The target was the phosphatase-like domain-containing, beta-lactamase hydrolase-like protein.

Target sequence: MADIRRVTDAFAVAPQISEKDVEEIAAAGFKTIIANRPDGEGGIEQPRMGPIRAKAEALGLTFVALPFSGAPTPEIVERMGGILNEAPQPVLAYCRTGTRCITAWALTHAGQGTGQEIVDAAAGAGYDLSSIESLL

Starting minibinder sequence: GRLLRRLLRRLRNPGYRQYFLLMLWMMQNLLNKANDEDADEQFEDLFAAYEEEYEEVDVEEAEDEEEAELIKKFKELMKKFLERKRARQ

The two are predicted to dock like this:
Amino acid sequence: MADIRRVTDAFAVAPQISEKDVEEIAAAGFKTIIANRPDGEGGIEQPRMGPIRAKAEALGLTFVALPFSGAPTPEIVERMGGILNEAPQPVLAYCRTGTRCITAWALTHAGQGTGQEIVDAAAGAGYDLSSIESLL
Amino acid sequence: GRLLRRLLRRLRNPGYRQYFLLMLWMMQNLLNKANDEDADEQFEDLFAAYEEEYEEVDVEEAEDEEEAELIKKFKELMKKFLERKRARQ
């Protein structure tokens, strides 16, 4: 069962997904999957990106690889913003826990005067981003 | 480590200095949440990549006092997290 954590009508995050989870994600109406977790990070038991991509594309979803380690850099935030602006919605992004995904997403909204709304949306999905509200 | 060193060299770029401040604020706030398993998972997810290399960064190699203070704070927060992680084991 996929652990989909909806942030907005257009965006959700999840912890690491499996190939089987992709069927549930497609059935829930998502059009794009973003992979933010590098292969090999969780060792041999971590589902690999390749089979997940293949399953997603077989079901008609767009799959975008944007793997990164650590907190999102400005370069990663810029690339995430570009993907979110062009990819078919709604979008599901996954990493180890969803935290990297939602942090990168939140930072794409920086400087727009919506910091409280972004923190509230993240809280609704189960993520406390209050520490970065001042940067949003 | 190449990941952390590459990031720190970019601190001379104002945009990356703001990003580094973001990292420090997130680290501090997550560590302030005692006995919060979700906060510890979030900290690890965001910062564990630096776990093995942060000690290699020498504060005295900083180009100015502000950079030195940022590096010192980063190392302090990583050390605090690792001590908390070991105490839970």

All structures and effects on binding described here came from computational prediction, not from laboratory measurement.

## Trial 1: L46M

Binder L46, in helix 3, lay against target A71, T99 and R100 and shared a backbone hydrogen bond with A71. Binding was evaluated for L46M, which was predicted to hurt it relative to the starting design, the first reference. The variant could not be placed reliably on the target. Methionine may have been too long and flexible for this spot, and the change was dropped.

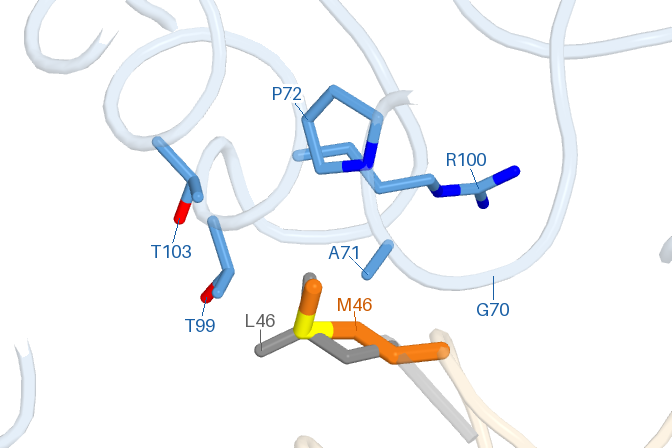
L46M near target A71, T99 and R100, with the old side chain gray, the new one orange and target residues blue. In every panel, a dashed line is a polar contact in that particular model; the text follows the consensus of the predictions, so the two can differ.

## Trial 2: M26V, E44P and L46I

Binder M26, in helix 2, rested on target I132. In helix 3, E44 grazed target R96, and L46 met target A71, T99 and R100. In the variant with M26V, E44P and L46I, the predicted interaction was greatly weakened. No dependable pose emerged. Proline could have disrupted helix 3, but the three effects could not be separated. None of the changes was kept.

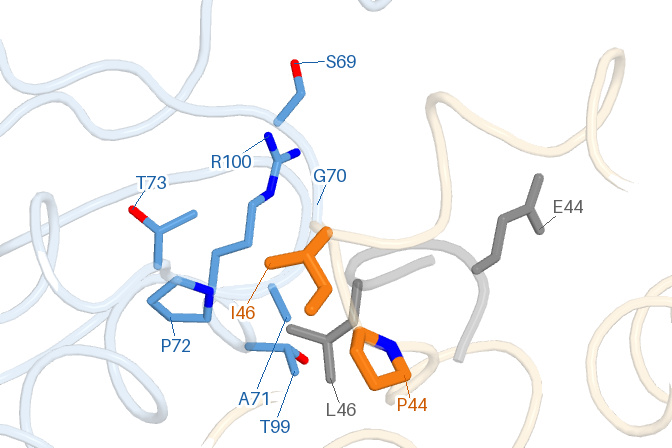
L46I and E44P, laid onto the reference pose, near target A71, T99 and R100.

## Trial 3: D45Q

Binder D45, in helix 3, formed a salt bridge with target R100, hydrogen-bonded to T97 and touched T99, while lying near the like-charged target E41. The sequence containing D45Q was predicted to bind far more loosely. Its position on the target was uncertain. Losing the attraction to R100 probably cost more than neutral glutamine saved in repulsion, and D45 stayed.

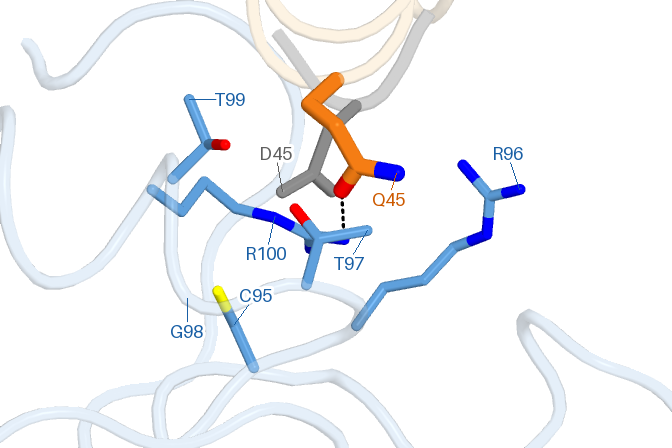
D45Q beside target R96, T97, T99 and R100.

## Trial 4: L3M, Q18R and L46V

Binder L3, in helix 1, only brushed target S69, and Q18, in helix 2, had no lasting partner. Binder L46 sat against target A71, T99 and R100. With L3M, Q18R and L46V, the modelled complex seemed more tightly bound.

M3 settled on target S69, while R18 lay against target L135 and hydrogen-bonded to the S134 backbone. V46 still touched A71 and T99, without the R100 contact or the backbone bond. Elsewhere, binder N29 and D45 gained hydrogen bonds to target D128 and the T97 backbone, respectively. Binder Y50 reached target G70, and binder M26 left target I132. The smaller valine may have let helix 3 seat better, though this trial alone could not assign credit. The variant became the reference.

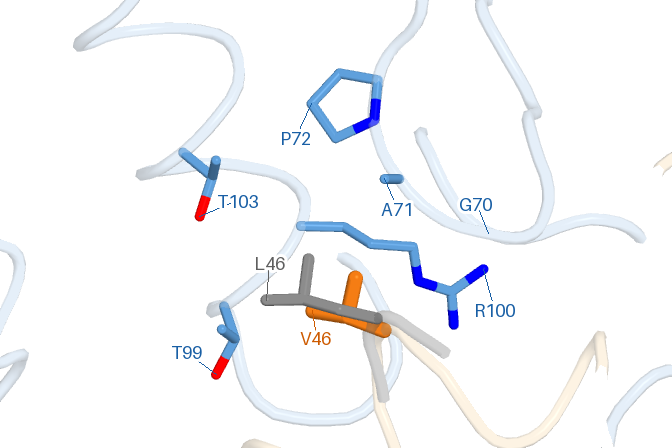
L46V among target G70, A71, T99 and R100.

## Trial 5: V46L

Binder V46 touched target A71 and T99, and V46L restored leucine while leaving M3 and R18 in place. When leucine was present, the binder's predicted hold loosened. L46 regained the backbone bond with A71 and reached target R100 and T103. However, binder N29 lost its bond to target D128, and binder D45 exchanged its bond to the target's T97 backbone for one to the R100 backbone, again lying near target E41. The extra bulk apparently disturbed these polar contacts. V46 was kept.

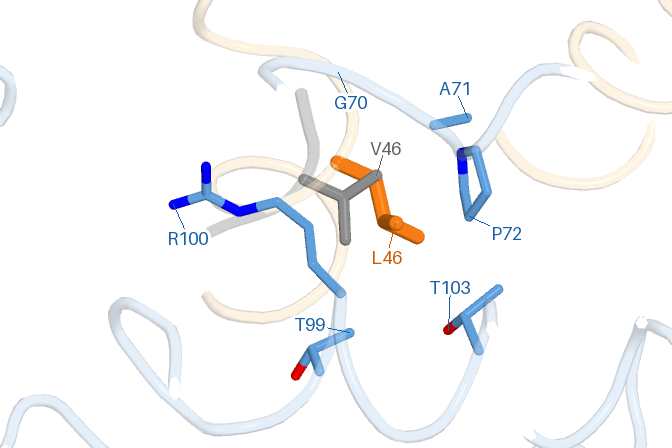
V46L next to target A71, T99, R100 and T103.

## Trial 6: M26T

In the reference, binder M26 only skimmed target T99, T103 and S131. Binding was evaluated for M26T, which hurt it severely in the prediction. No trustworthy pose resulted, and such light contacts did not explain so large a loss. Short, β-branched threonine may have destabilized helix 2 or its packing within the binder. M26 remained.

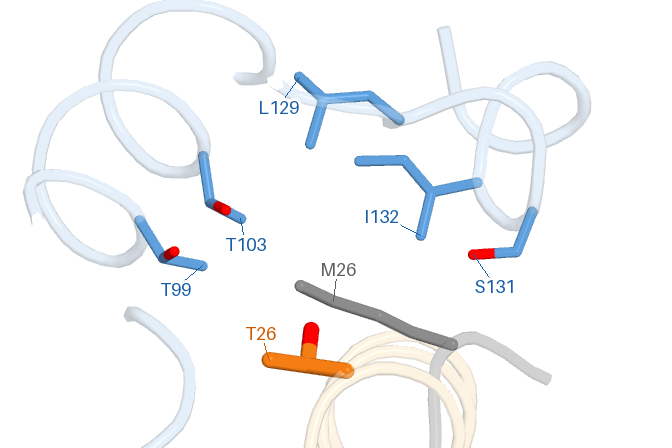
M26T near target T99, T103, S131 and I132.

## Trial 7: L22F

Binder L22, in helix 2, rested on the hydrophobic target residues I132 and L135. In the L22F variant, the predicted interaction was preserved at about the same strength. F22 kept those partners and added target T103 and L107, while binder W25 came against L135. The patch seemed to accept either nonpolar side chain without rewarding the added contact. The reference retained L22.

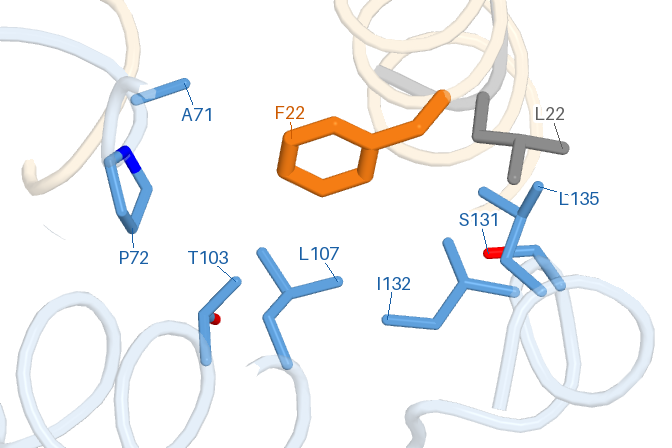
L22F with target T103, L107, I132 and L135.

## Trial 8: A49G

Binder A49, in helix 3, sat against target S69. The sequence containing A49G was computed to bind much more loosely. Its placement was unresolved. Glycine removes the methyl group and favors helices poorly, so it probably cost both packing and rigidity. The change was discarded.

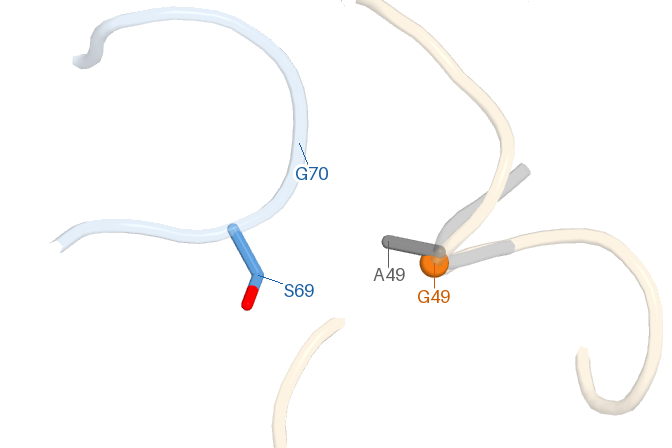
A49G, superimposed on the reference pose, beside target S69 and G70.

## Trial 9: D45T

Binder D45 now nestled against target R96, T97 and T99. It hydrogen-bonded to the T97 side chain and the T97 and T99 backbones, and held target R100 by a salt bridge and a backbone hydrogen bond. With D45T, the modelled complex seemed far more loosely bound. No clear binding geometry emerged. A neutral hydroxyl presumably could not replace a carboxylate among these hydrogen-bond donors. D45 was retained.

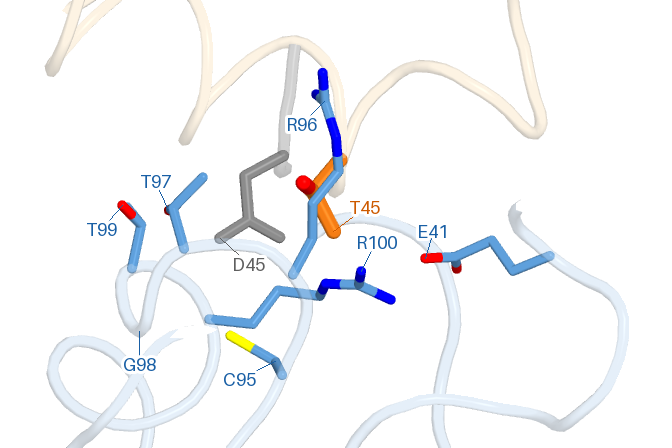
D45T, laid onto the reference pose, near target R96, T97, T99 and R100.

## Trial 10: Y16A

Binder Y16, in helix 2, lay on target P74 and hydrogen-bonded to target E75. With Y16A present, the binder's predicted hold loosened sharply. The variant could not be positioned with confidence. Aromatic rings pack well against proline, and alanine likely left P74 uncovered while offering nothing to E75. Y16 stayed.

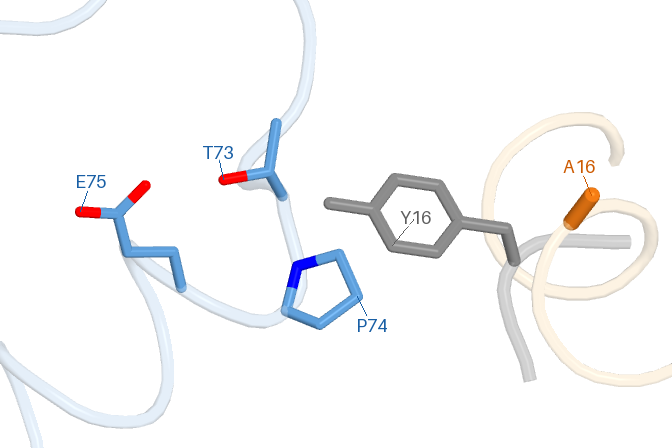
Y16A beside target T73, P74 and E75.

## Trial 11: A49K

Binder A49 still met target S69. Binding was evaluated for A49K, which was predicted to hurt it greatly. There was no reliable pose to inspect, but a long, charged lysine probably did not fit so close to the target loop. Together with the glycine result, this suggested a need for a small, helix-favoring residue. A49 was kept.

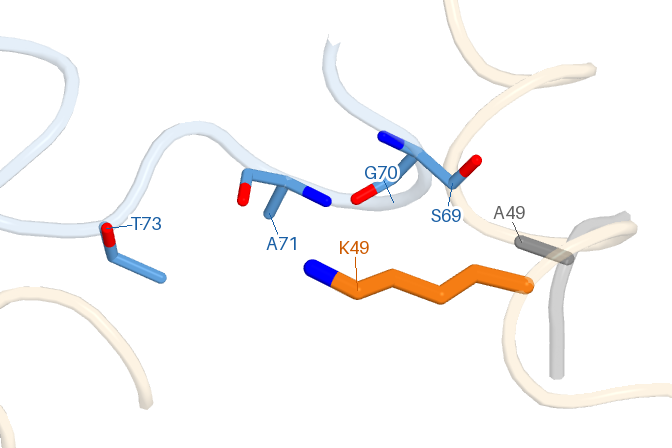
A49K, overlaid on the reference pose, near target S69, G70, A71 and T73.

## Trial 12: D38E

Binder D38, in helix 3, had no consistent contact with the target. In the D38E variant, the computed interaction was strengthened. E38 formed a salt bridge with target R5, probably because its extra methylene brought the same charge within reach. Binder R18 also gained a hydrogen bond to the backbone of target L135, and binder W25 and M26 settled on target L135 and T103, respectively. This variant became the reference.

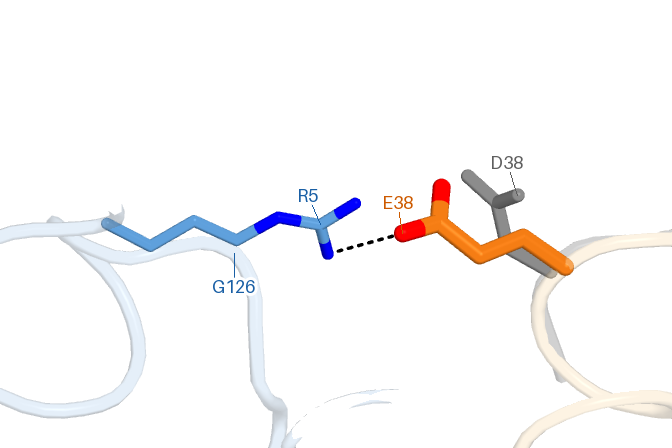
D38E with target R5 and G126.

## Trial 13: V46L alongside E38

V46L was tried on the new reference, where binder V46 still touched target A71 and T99. The resulting sequence was predicted to bind far more loosely. L46 made the backbone bond with A71 and lay against target T99 and R100, but binder R18 and W25 lost their contacts with target L135. As in trial 5, the larger side chain seemed to gain local contacts at the expense of others. V46 remained.

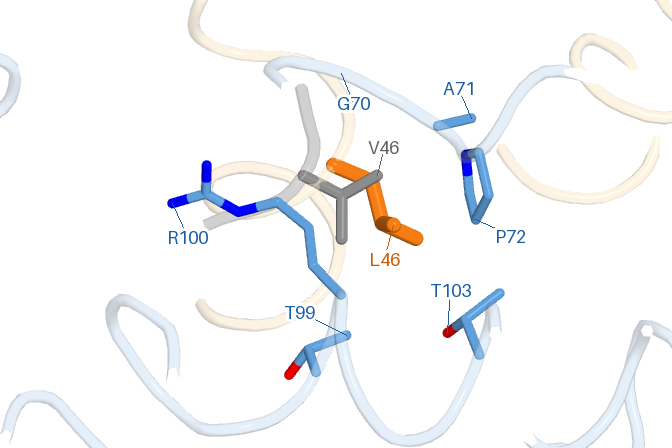
V46L among target G70, A71, T99 and R100.

## Trial 14: W25A

Binder W25, in helix 2, leaned on target S131 and L135. With W25A, the modelled complex seemed more tightly bound. A25 gave up L135 but still touched S131 and added a hydrogen bond to it through its own backbone. Removing the bulky indole may have let the helix approach more closely. The change was carried into the reference.

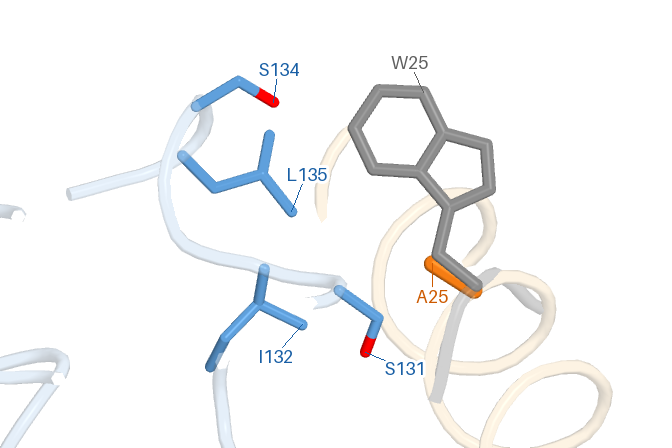
W25A near target S131, I132, S134 and L135.

## Trial 15: M26N

Binder M26 now rested against target T103 and I132. Once M26N was present, the binder's predicted hold loosened greatly. N26 made only glancing contact with target T103, D128, S131 and I132. Binder Y19 also lost target A71 and P72, meeting V77 and L107 instead. A short, polar amide probably could not fill the space that nonpolar methionine occupied, allowing helix 2 to shift. The change was dropped.

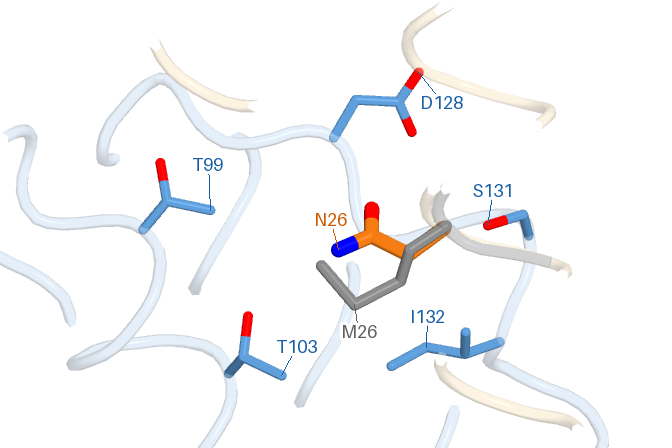
M26N beside target T103, D128, S131 and I132.

## Trial 16: D45I

Binder D45 retained its hydrogen bonds to target T97 and T99 and its salt bridge with target R100. Binding was evaluated for D45I, which hurt it heavily in the model. No credible pose was obtained. Isoleucine's side chain offers neither charge nor hydrogen bonds, so this loss, like those with glutamine and threonine, pointed to a need for the carboxylate. D45 stayed.

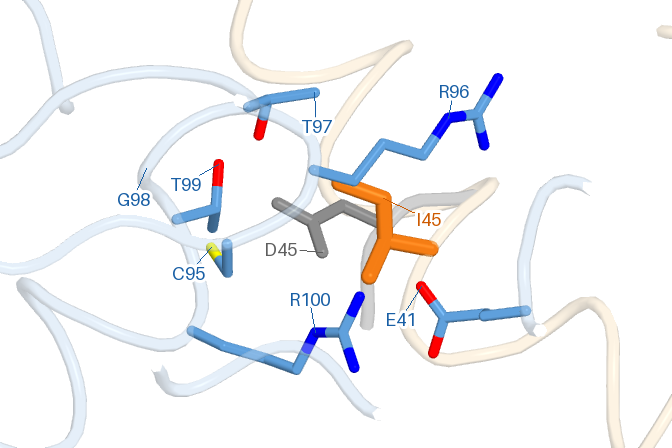
D45I, placed on the reference pose, near target R96, T97, T99 and R100.

## Trial 17: Y19F

Binder Y19, in helix 2, lay along target A71, P72, T73 and P74 and hydrogen-bonded to the A71 backbone. In the Y19F variant, the predicted interaction was strengthened. F19 kept the same packing without the hydrogen bond, so the contacts alone did not explain the gain. Burying the hydroxyl may have cost more than its bond repaid. The change was kept.

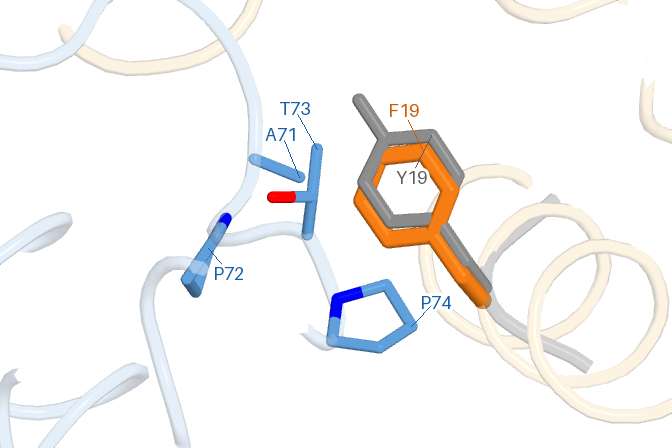
Y19F against target A71, P72, T73 and P74.

## The final design

The trial 17 variant was the best overall. It carried L3M, Q18R, Y19F, W25A, D38E and L46V, had a confidently modelled interface, and was predicted to bind far better than the starting design.

Final sequence: GRMLRRLLRRLRNPGYRRFFLLMLAMMQNLLNKANDEEADEQFEDVFAAYEEEYEEVDVEEAEDEEEAELIKKFKELMKKFLERKRARQ

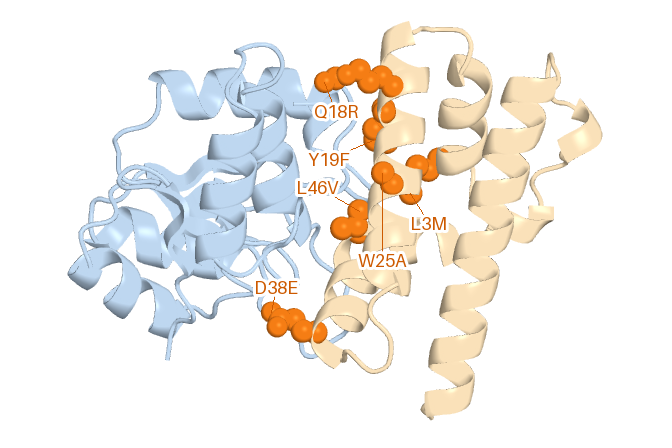
The whole final complex, with the target pale blue, the binder pale orange and side chains that differ from the start as orange spheres.

## What the target wanted from a binder

On binder helix 3, the predictions favored acidic side chains facing the target's arginines. D45 engaged target T97, T99 and R100 and tolerated none of the replacements tried. Glutamate at binder position 38 reached target R5 where aspartate did not, and binder E41 and E44 paired with target R96. Small nonpolar residues suited the close approaches: valine at binder position 46 against target A71 and T99, and alanine at 49 against target S69.

On binder helix 2, the predictions favored aromatic rings at 16 and 19 over the target stretch from A71 to P74, with phenylalanine preferred at 19. Leucine or phenylalanine at 22 covered target I132 and L135, alanine at 25 suited target S131, and methionine at 26 lay by target T103. Binder N29 and K33 engaged target D128 but were never varied, and M3 and R18 were never tested separately.

The predictions argued against removing the binder's charge at 45, enlarging 46, removing the ring at 16, placing glycine or lysine at 49, or putting a short polar residue at 26. They also gave no reason to add bulk merely for more contact, since the smaller side chain fared better at both 25 and 46.